Designing a minibinder against a Jannaschia CENP-V/GFA domain-containing protein

A helix surface rich in alanine, valine, isoleucine and leucine offers few side chains for hydrogen bonding, while charged and aromatic groups around it present very different chemistry. Matching both with one small fold was the problem posed by this site on a CENP-V/GFA domain-containing protein from Jannaschia.

Target sequence: MEEDGTLGFSCACGTLRSRITDVSPAAYTHIVCHCDDCRSAYTHLGQADPQRVGILQTTQDRIHISQGGEKLRVLRHTSRGALRWYATCCDTPLFFTPLKARLAHVGVNTDRLDDSVSIGKVTAEGFLPSRDGKHRHKGAARMVARIASRILAKNLSGEWRDTPFFDKAGAPVVEPRILTREERAAALMALGR

Starting binder, 63 residues: REELIEKLKDVIDIFKPPGFDFEEFLEDLGVSLDDIVDAYESGDFKSEEDRKLYEIVKILEDD

The predicted pose of the binder on its target:
């Protein structure tokens, strides 16, 4: 991490490059998710199942795409799914956002950070396996409170409008594609490989 | 009432990792949708977390 709180972030091949600015402990939450949806974002794109996904949750006004933005595409896993942004040059999952620009929230895949150590310890973890077949979730209440606080603060400040993901009309800058049921099933079947 | 509950579910889905059981997630948060709806009508929220979720619903309504 640079001294001014800036993190480098790039797709696997290096064509798409981004910076995350003003990264401080108050600005983000570091989480890990073990769920099928997060993992299948990788397998749908032909990547290996990551087994778990590290996510830096922050706000879109801190995300600045400096090169290769034309490689950005977006998927929804279902018609009810969020926006999952990826780099088409190397089929690299990059970001997760809600459907609306006013919901100032972005999940950044930490495997693409230049320096994932500086962001500190994981404070929330979802879909931990347990013996009774149910999932455990750690830190969910604190995570939600922090996300809600950031959304409210960015709406008060108006900074939610400073975004690489949505245009001025509030539409995604790239038209999302919803996976077919066949594509979704194939991505899920590839998990655990 | 039912419209507000659906909007609350949409807001909570923002925070819920995809694939979380929705009811288990609410339990982990300590959130009752009925309590938030009742507090919205009365203006008397049980917690700061409930008030924040309501305020986000207001943002979506103004959209």
């Amino acid at each position: 991490m640079e001294e001014d709180g800036t993190l480098g972030f790039s797709c696997a091949c290096g064509t798409l490059r981004s910076r995350i600015t003003d990264v401080s402990p108050a600005a983000y939450t570091h989480i890990v998710c073990h769920c099928d949806d997060c993992r299948s974002a990788y397998t749908h794109l032909g990547q290996a199942d990551p087994q778990r996904v590290g996510i830096l949750q922050t706000t879109q006004d801190r995300i600045h795409i400096s090169q290769g933005g034309e490689k950005l595409r977006v998927l929804r896993h279902t018609s009810r799914g969020a926006l999952r942004w990826y780099a088409t040059c190397c089929d690299t999952p990059l970001f997760f956002t809600p459907l609306k620009a006013r919901l100032a929230h972005v999940g950044v895949n930490t495997d693409r950070l230049d320096d994932s150590v500086s962001i500190g310890k994981v404070t929330a973890e979802g879909f931990l396996p347990s013996r009774d077949g149910k999932h455990r979730h750690k830190g969910a209440a604190r995570m939600v409170a922090r996300i809600a606080s950031r959304i409210l603060a960015k709406n008060l400040s108006g900074e939610w409008r400073d975004t690489p993901f949505f245009d001025k009309a509030g539409a995604p800058v790239v038209e999302p594609r919803i996976l077919t049921r066949e594509e979704r099933a194939a991505a899920l079947m590839a998990l655990g490989r | 009432r039912e419209e507000l509950i659906e909007k609350l579910k949409d807001v909570i889905d923002i925070f819920k990792p995809p694939g979380f059981d929705f009811e288990e997630f609410l339990e982990d948060l300590g959130v009752s949708l009925d309590d938030i709806v009742d507090a919205y009508e009365s203006g008397d929220f049980k917690s700061e977390e409930d008030r924040k979720l309501y305020e986000i619903v207001k943002i979506l309504e103004d959209d």

All structures and outcomes here were computed, so statements about binding describe predicted interface quality and were never tested by experiment.

In the starting model, binder residues Phe15, Leu29, Lys52 and Ile56 lay along the helical stretch of the target from Ala140 to Asn155. A binder loop carrying Pro18 and Phe20 reached the target's Asp37, Phe127 and His137. Each variant was made from the running best, initially this starting design.

1. Glu24Lys left predicted affinity about the same. The glutamate, in binder helix 2, had only grazed the target's Lys134 and His135, and the lysine found no lasting partner. Tolerance of a charge reversal suggested that this position contributed little to the interface. Glu24 was retained.

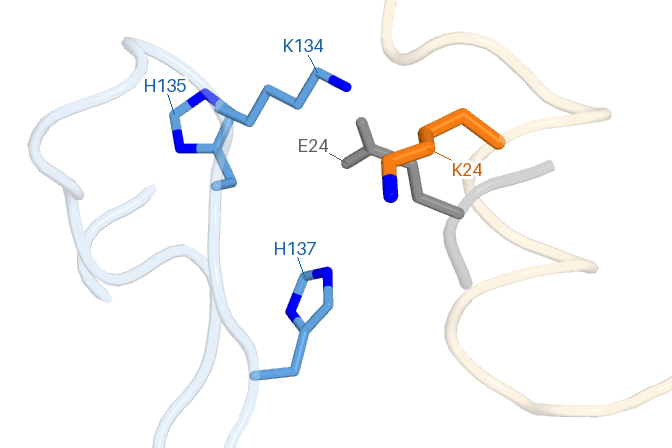
Glu24Lys, with the old side chain in gray, the new one in orange, and target residues Lys134, His135 and His137 in blue. Dashes in these pictures mark polar contacts in a single prediction; the text follows the consensus of the predictions, so the two can differ.

2. Leu29Met decreased predicted affinity. Leucine in binder helix 2 had rested against the target's Ala140 and Val144, whereas the methionine variant could not be placed reliably. Both side chains are nonpolar, so the longer, more flexible shape of methionine may have suited this patch less well. The edit was dropped.

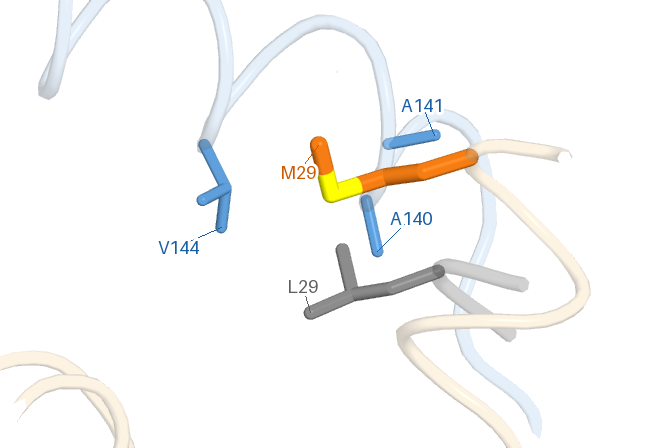
Leu29Met beside target residues Ala140, Ala141 and Val144.

3. With Ile59Tyr, predicted affinity decreased. The isoleucine, in binder helix 4, had fitted against the target's Arg102 and Asn155. The variant gave no trustworthy bound arrangement, so crowding by the large aromatic ring was only a possible explanation. Ile59 stayed.

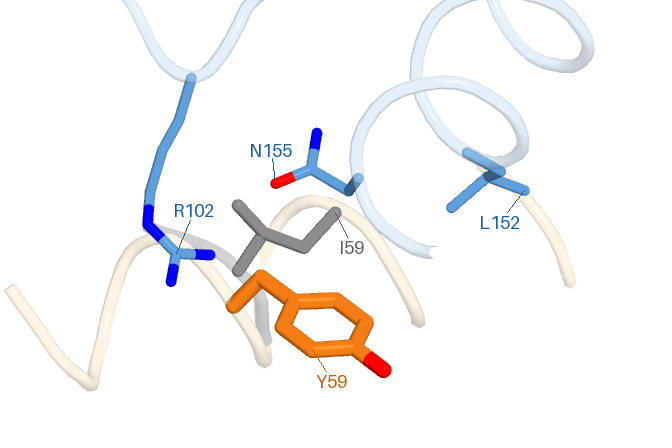
Ile59Tyr, with the variant laid onto the earlier design's pose, near target residues Arg102, Leu152 and Asn155.

4. Asp28Asn made no appreciable difference to predicted affinity. Aspartate in binder helix 2 had leaned on the target's His137, while its neutral counterpart only brushed that histidine and the target's Ala140 and Ala141. The negative charge appeared dispensable, and the starting design remained the running best.

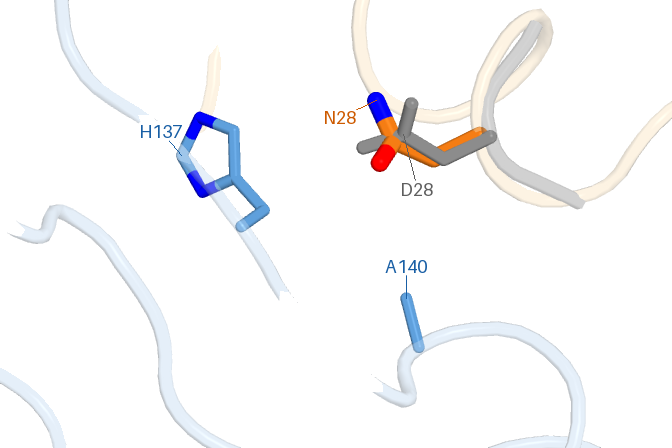
Asp28Asn with target residues His137 and Ala140.

5. After Gly19Tyr, predicted affinity was essentially unchanged. The loop glycine had scarcely reached the target's Phe127, whereas tyrosine settled against target Thr78. Binder residues Pro17, Pro18 and Phe25 gained contacts with the target's Asp37, Thr78 and Phe127, respectively. However, binder Phe20 left target His137, and binder Leu29 left target Ala140 and Val144. Gains and losses may have cancelled, and the edit was not kept.

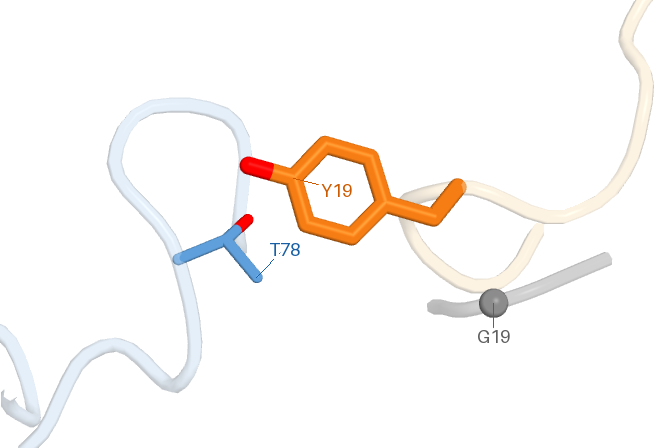
Gly19Tyr, with the old binder laid onto the new pose, beside target residue Thr78.

6. Leu29Ile increased predicted affinity. Where leucine had touched the target's Ala140 and Val144, isoleucine kept only Ala140, but the binder's neighbouring Asp28 gained a hydrogen bond to target His137. Isoleucine is the same size as leucine and branches closer to the backbone, which may have seated helix 2 more comfortably on this nonpolar patch. This variant became the running best.

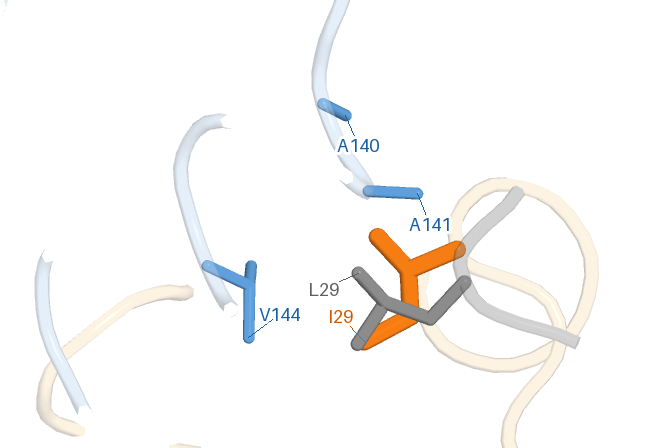
Leu29Ile near target residues Ala140, Ala141 and Val144.

7. Lys52Gln held predicted affinity roughly level. Lysine in binder helix 4 had lain across the target's Ala148 and Leu152 and hydrogen-bonded to its Ser149. Glutamine preserved the packing without that bond, suggesting that another flexible, polar-tipped side chain could serve. Lys52 was kept.

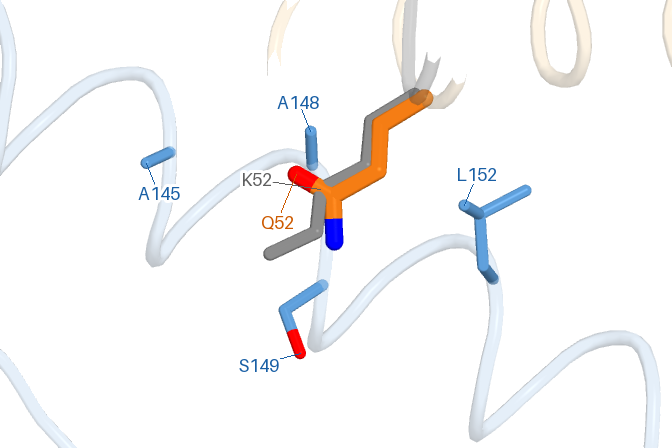
Lys52Gln with target residues Ala145, Ala148, Ser149 and Leu152.

8. Pro17Met caused a large decrease in predicted affinity. In the running best, this loop proline sat against the target's Cys35 and Phe127; with methionine, the binder's placement became uncertain. Proline's ring restricts the backbone, so the edit may have cost both a compact contact and the shape of the loop. It was discarded.

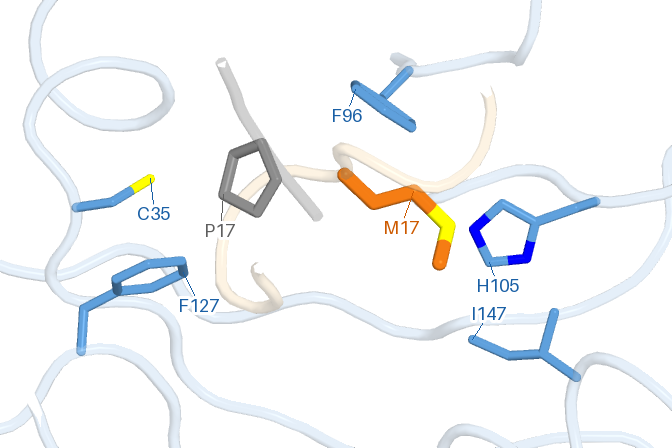
Pro17Met, with the variant laid onto the earlier design's pose, among target residues Cys35, Phe96, His105, Phe127 and Ile147.

9. With Ile29Glu, predicted affinity decreased sharply. Isoleucine had covered the target's Ala140, and the glutamate variant yielded no dependable complex. A carboxylate is costly to remove from water, and the surrounding alanine and valine side chains probably offered nothing in return. Ile29 remained.

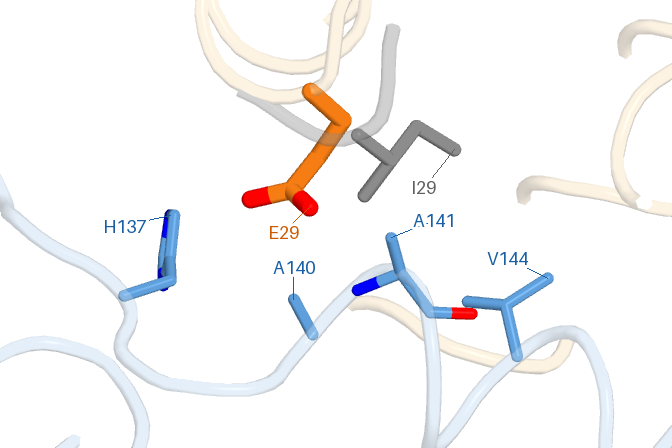
Ile29Glu beside target residues His137, Ala140, Ala141 and Val144.

10. Lys52Leu brought a decrease in predicted affinity. Leucine retained the contacts with target Ala148 and Leu152 and added Ala145, while binder Ile59 also reached target Leu152. The hydrogen bond to target Ser149 disappeared, but glutamine had lost it without penalty. Leucine's branched shape or lack of a polar tip was therefore a likelier cause, and the edit was rejected despite its extra packing.

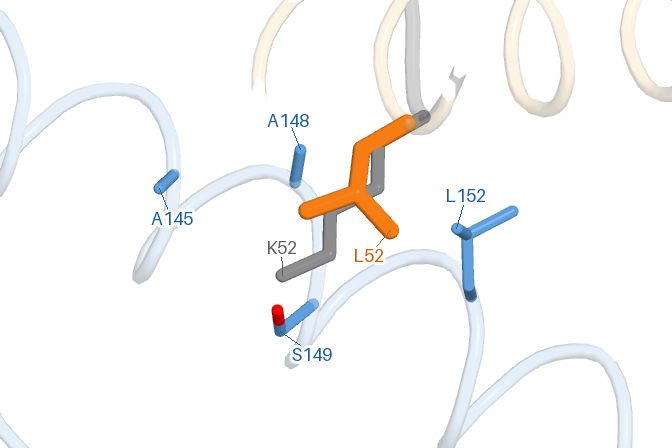
Lys52Leu near target residues Ala145, Ala148, Ser149 and Leu152.

11. Asp28Ala had little effect on predicted affinity. Alanine gave up the packing and hydrogen bond with target His137 and merely skimmed target Ala141. Binder Ile29 gained that alanine as a partner, while binder Pro17 and Phe20 lost target Cys35 and His135, respectively. The Asp28 hydrogen bond thus seemed unlikely to explain the benefit of Leu29Ile. The running best stood.

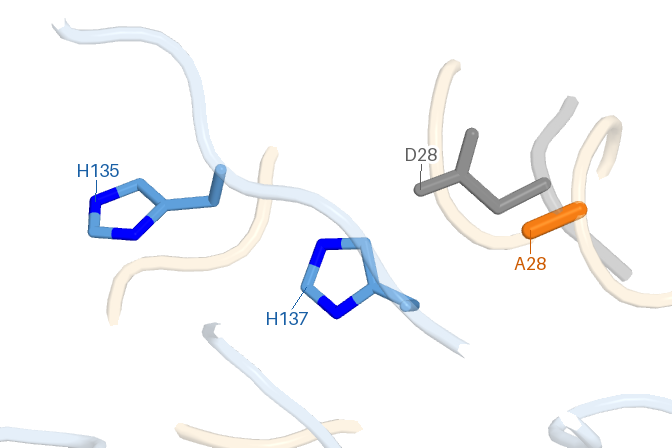
Asp28Ala with target residues His135 and His137.

12. For Phe20Glu, predicted affinity stayed about where it was. The loop phenylalanine had contacted the target's Phe127 and His135 in the running best. Glutamate lay against target Phe127 and His137 and hydrogen-bonded to the latter, as binder Asp28 lost its own bond there and binder Ile29 reached target Ala141. The new interactions may have offset the missing ring. The edit was not carried forward.

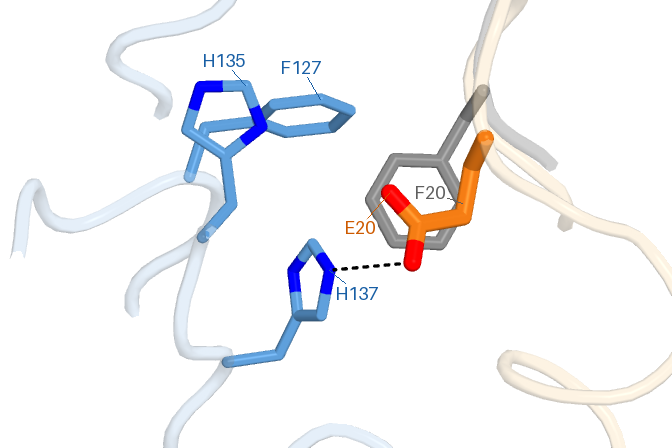
Phe20Glu beside target residues Phe127, His135 and His137.

13. Lys52His decreased predicted affinity. Histidine touched the target's Ser149 and Leu152, but lacked lysine's hydrogen bond to the serine and its contact with target Ala148. Together with the glutamine and leucine results, this suggested that the position preferred a flexible chain with a polar end, which a rigid ring could not imitate. Lysine stayed.

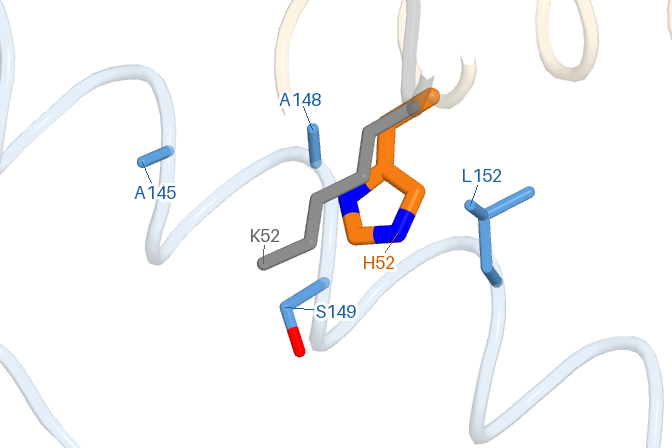
Lys52His among target residues Ala145, Ala148, Ser149 and Leu152.

14. Asp28Val produced no clear shift in predicted affinity. Valine still rested on the target's His137, although its side chain could not form aspartate's hydrogen bond. As with alanine, binder Ile29 gained target Ala141, and binder Pro17 and Phe20 lost target Cys35 and His135. Position 28 appeared indifferent to polarity, and aspartate was left in place.

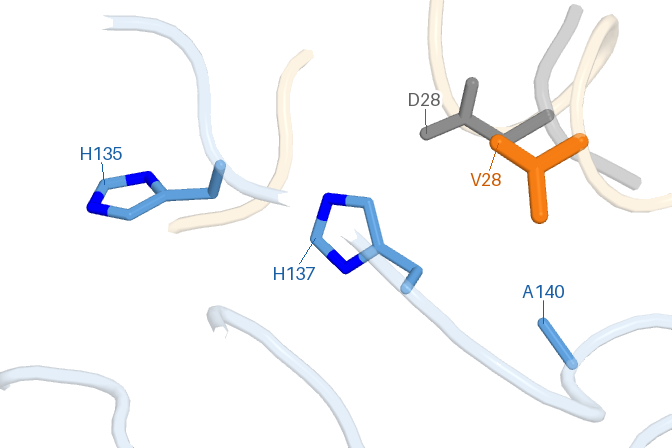
Asp28Val near target residues His135, His137 and Ala140.

15. Pro17Ile greatly decreased predicted affinity. Proline had nestled against the target's Cys35 and Phe127, and no reliable binding geometry emerged with isoleucine. Neither a branched nor an unbranched nonpolar side chain had been able to replace it, strengthening the inference that the ring itself mattered. Pro17 was retained.

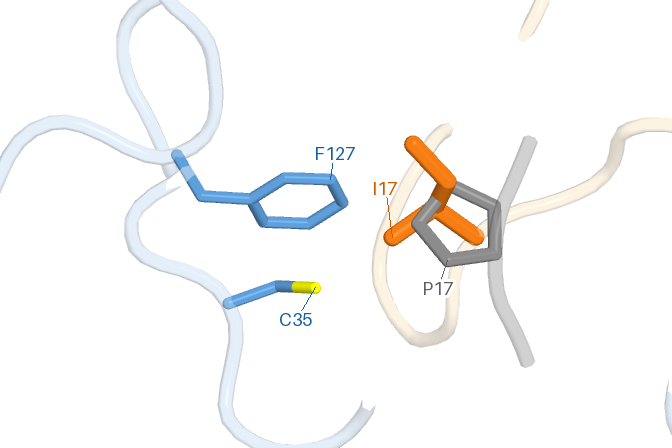
Pro17Ile with target residues Cys35 and Phe127.

16. Glu24Asp was neutral for predicted affinity. Both acids made only glancing contact with the target's Lys134, as expected of a peripheral position. Elsewhere, binder Ile29 picked up target Ala141, and binder Asp28 parted from target His137. The edit was not adopted.

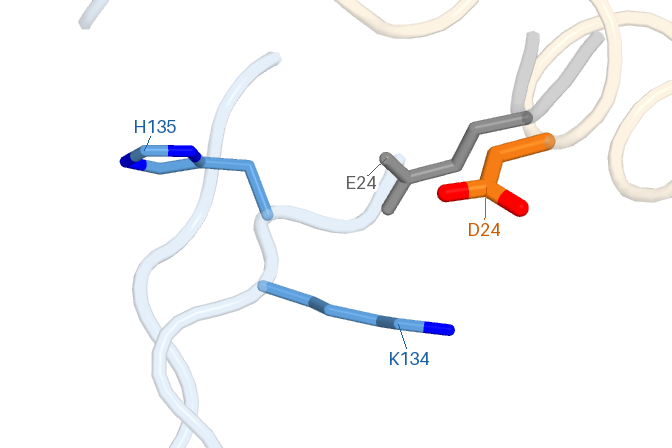
Glu24Asp beside target residues Lys134 and His135.

17. Phe20Tyr gave a large increase in predicted affinity. The ring kept target Phe127 and exchanged target His135 for His137. Binder Phe25 and Ile29 gained target Val144 and Ala141, respectively, while binder Pro17 lost target Cys35 and binder Asp28 lost target His137. Glutamate at position 20 had reached the same partners as tyrosine without benefit, so those contacts alone did not explain the gain. An aromatic ring combined with a polar tip may have suited the phenylalanine and histidine pair. This variant, which also carried Ile29, became the running best.

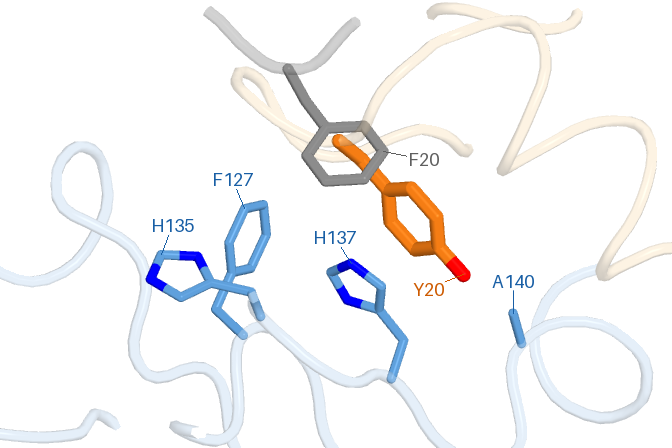
Phe20Tyr among target residues Phe127, His135, His137 and Ala140.

18. With Glu49Asn, predicted affinity increased. Glutamate in binder helix 4 had hardly met the target's Ala145; asparagine packed against it and hydrogen-bonded to the backbone of target Ala141. Binder Lys52 also gained a hydrogen bond to the backbone of target Ala145. Small alanine side chains leave the main chain accessible, and an amide can donate a hydrogen bond where a carboxylate cannot, which plausibly explained the gain. The edit was kept.

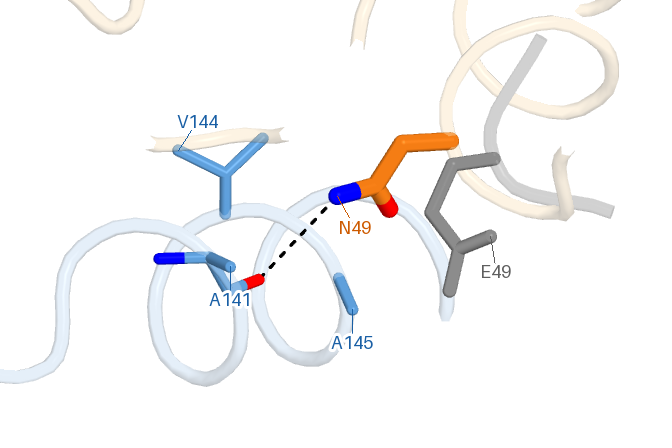
Glu49Asn near target residues Ala141, Val144 and Ala145.

The best design overall was Phe20Tyr/Leu29Ile/Glu49Asn, with a confidently modelled interface and a large increase in predicted affinity over the start.

Final sequence: REELIEKLKDVIDIFKPPGYDFEEFLEDIGVSLDDIVDAYESGDFKSENDRKLYEIVKILEDD

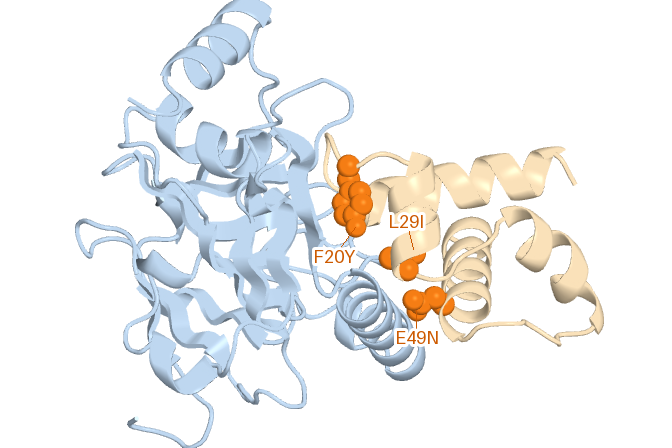
The whole final complex, with the target in pale blue, the binder in pale orange, and side chains that differ from the start as orange spheres.

The predictions favored a nonpolar core with well-placed polar groups around it. In the final model, binder Phe15, Phe25, Ile29 and Ile56 covered the target's helical surface from Ala140 to Leu152, and binder Ile14 and Leu60 met target Leu103. Binder Asp13 and Asp63 formed salt bridges with target Arg80 and Arg102, respectively. Of these positions, only 29 was varied, so the roles of the others rested on the model alone.

Among the binder side chains tried, the predictions preferred proline at 17 against target Phe127, tyrosine at 20 against target His137, and isoleucine at both 29 and 59. They also favored asparagine at 49, within reach of the target's backbone, and a flexible, polar-tipped lysine or glutamine at 52. Positions 24 and 28 tolerated every substitution tried, and tyrosine at 19 brought no net benefit. The changes predicted to cost the most were replacing Pro17 and putting glutamate at 29. Methionine at 29, leucine or histidine at 52, and tyrosine at 59 were also disfavored.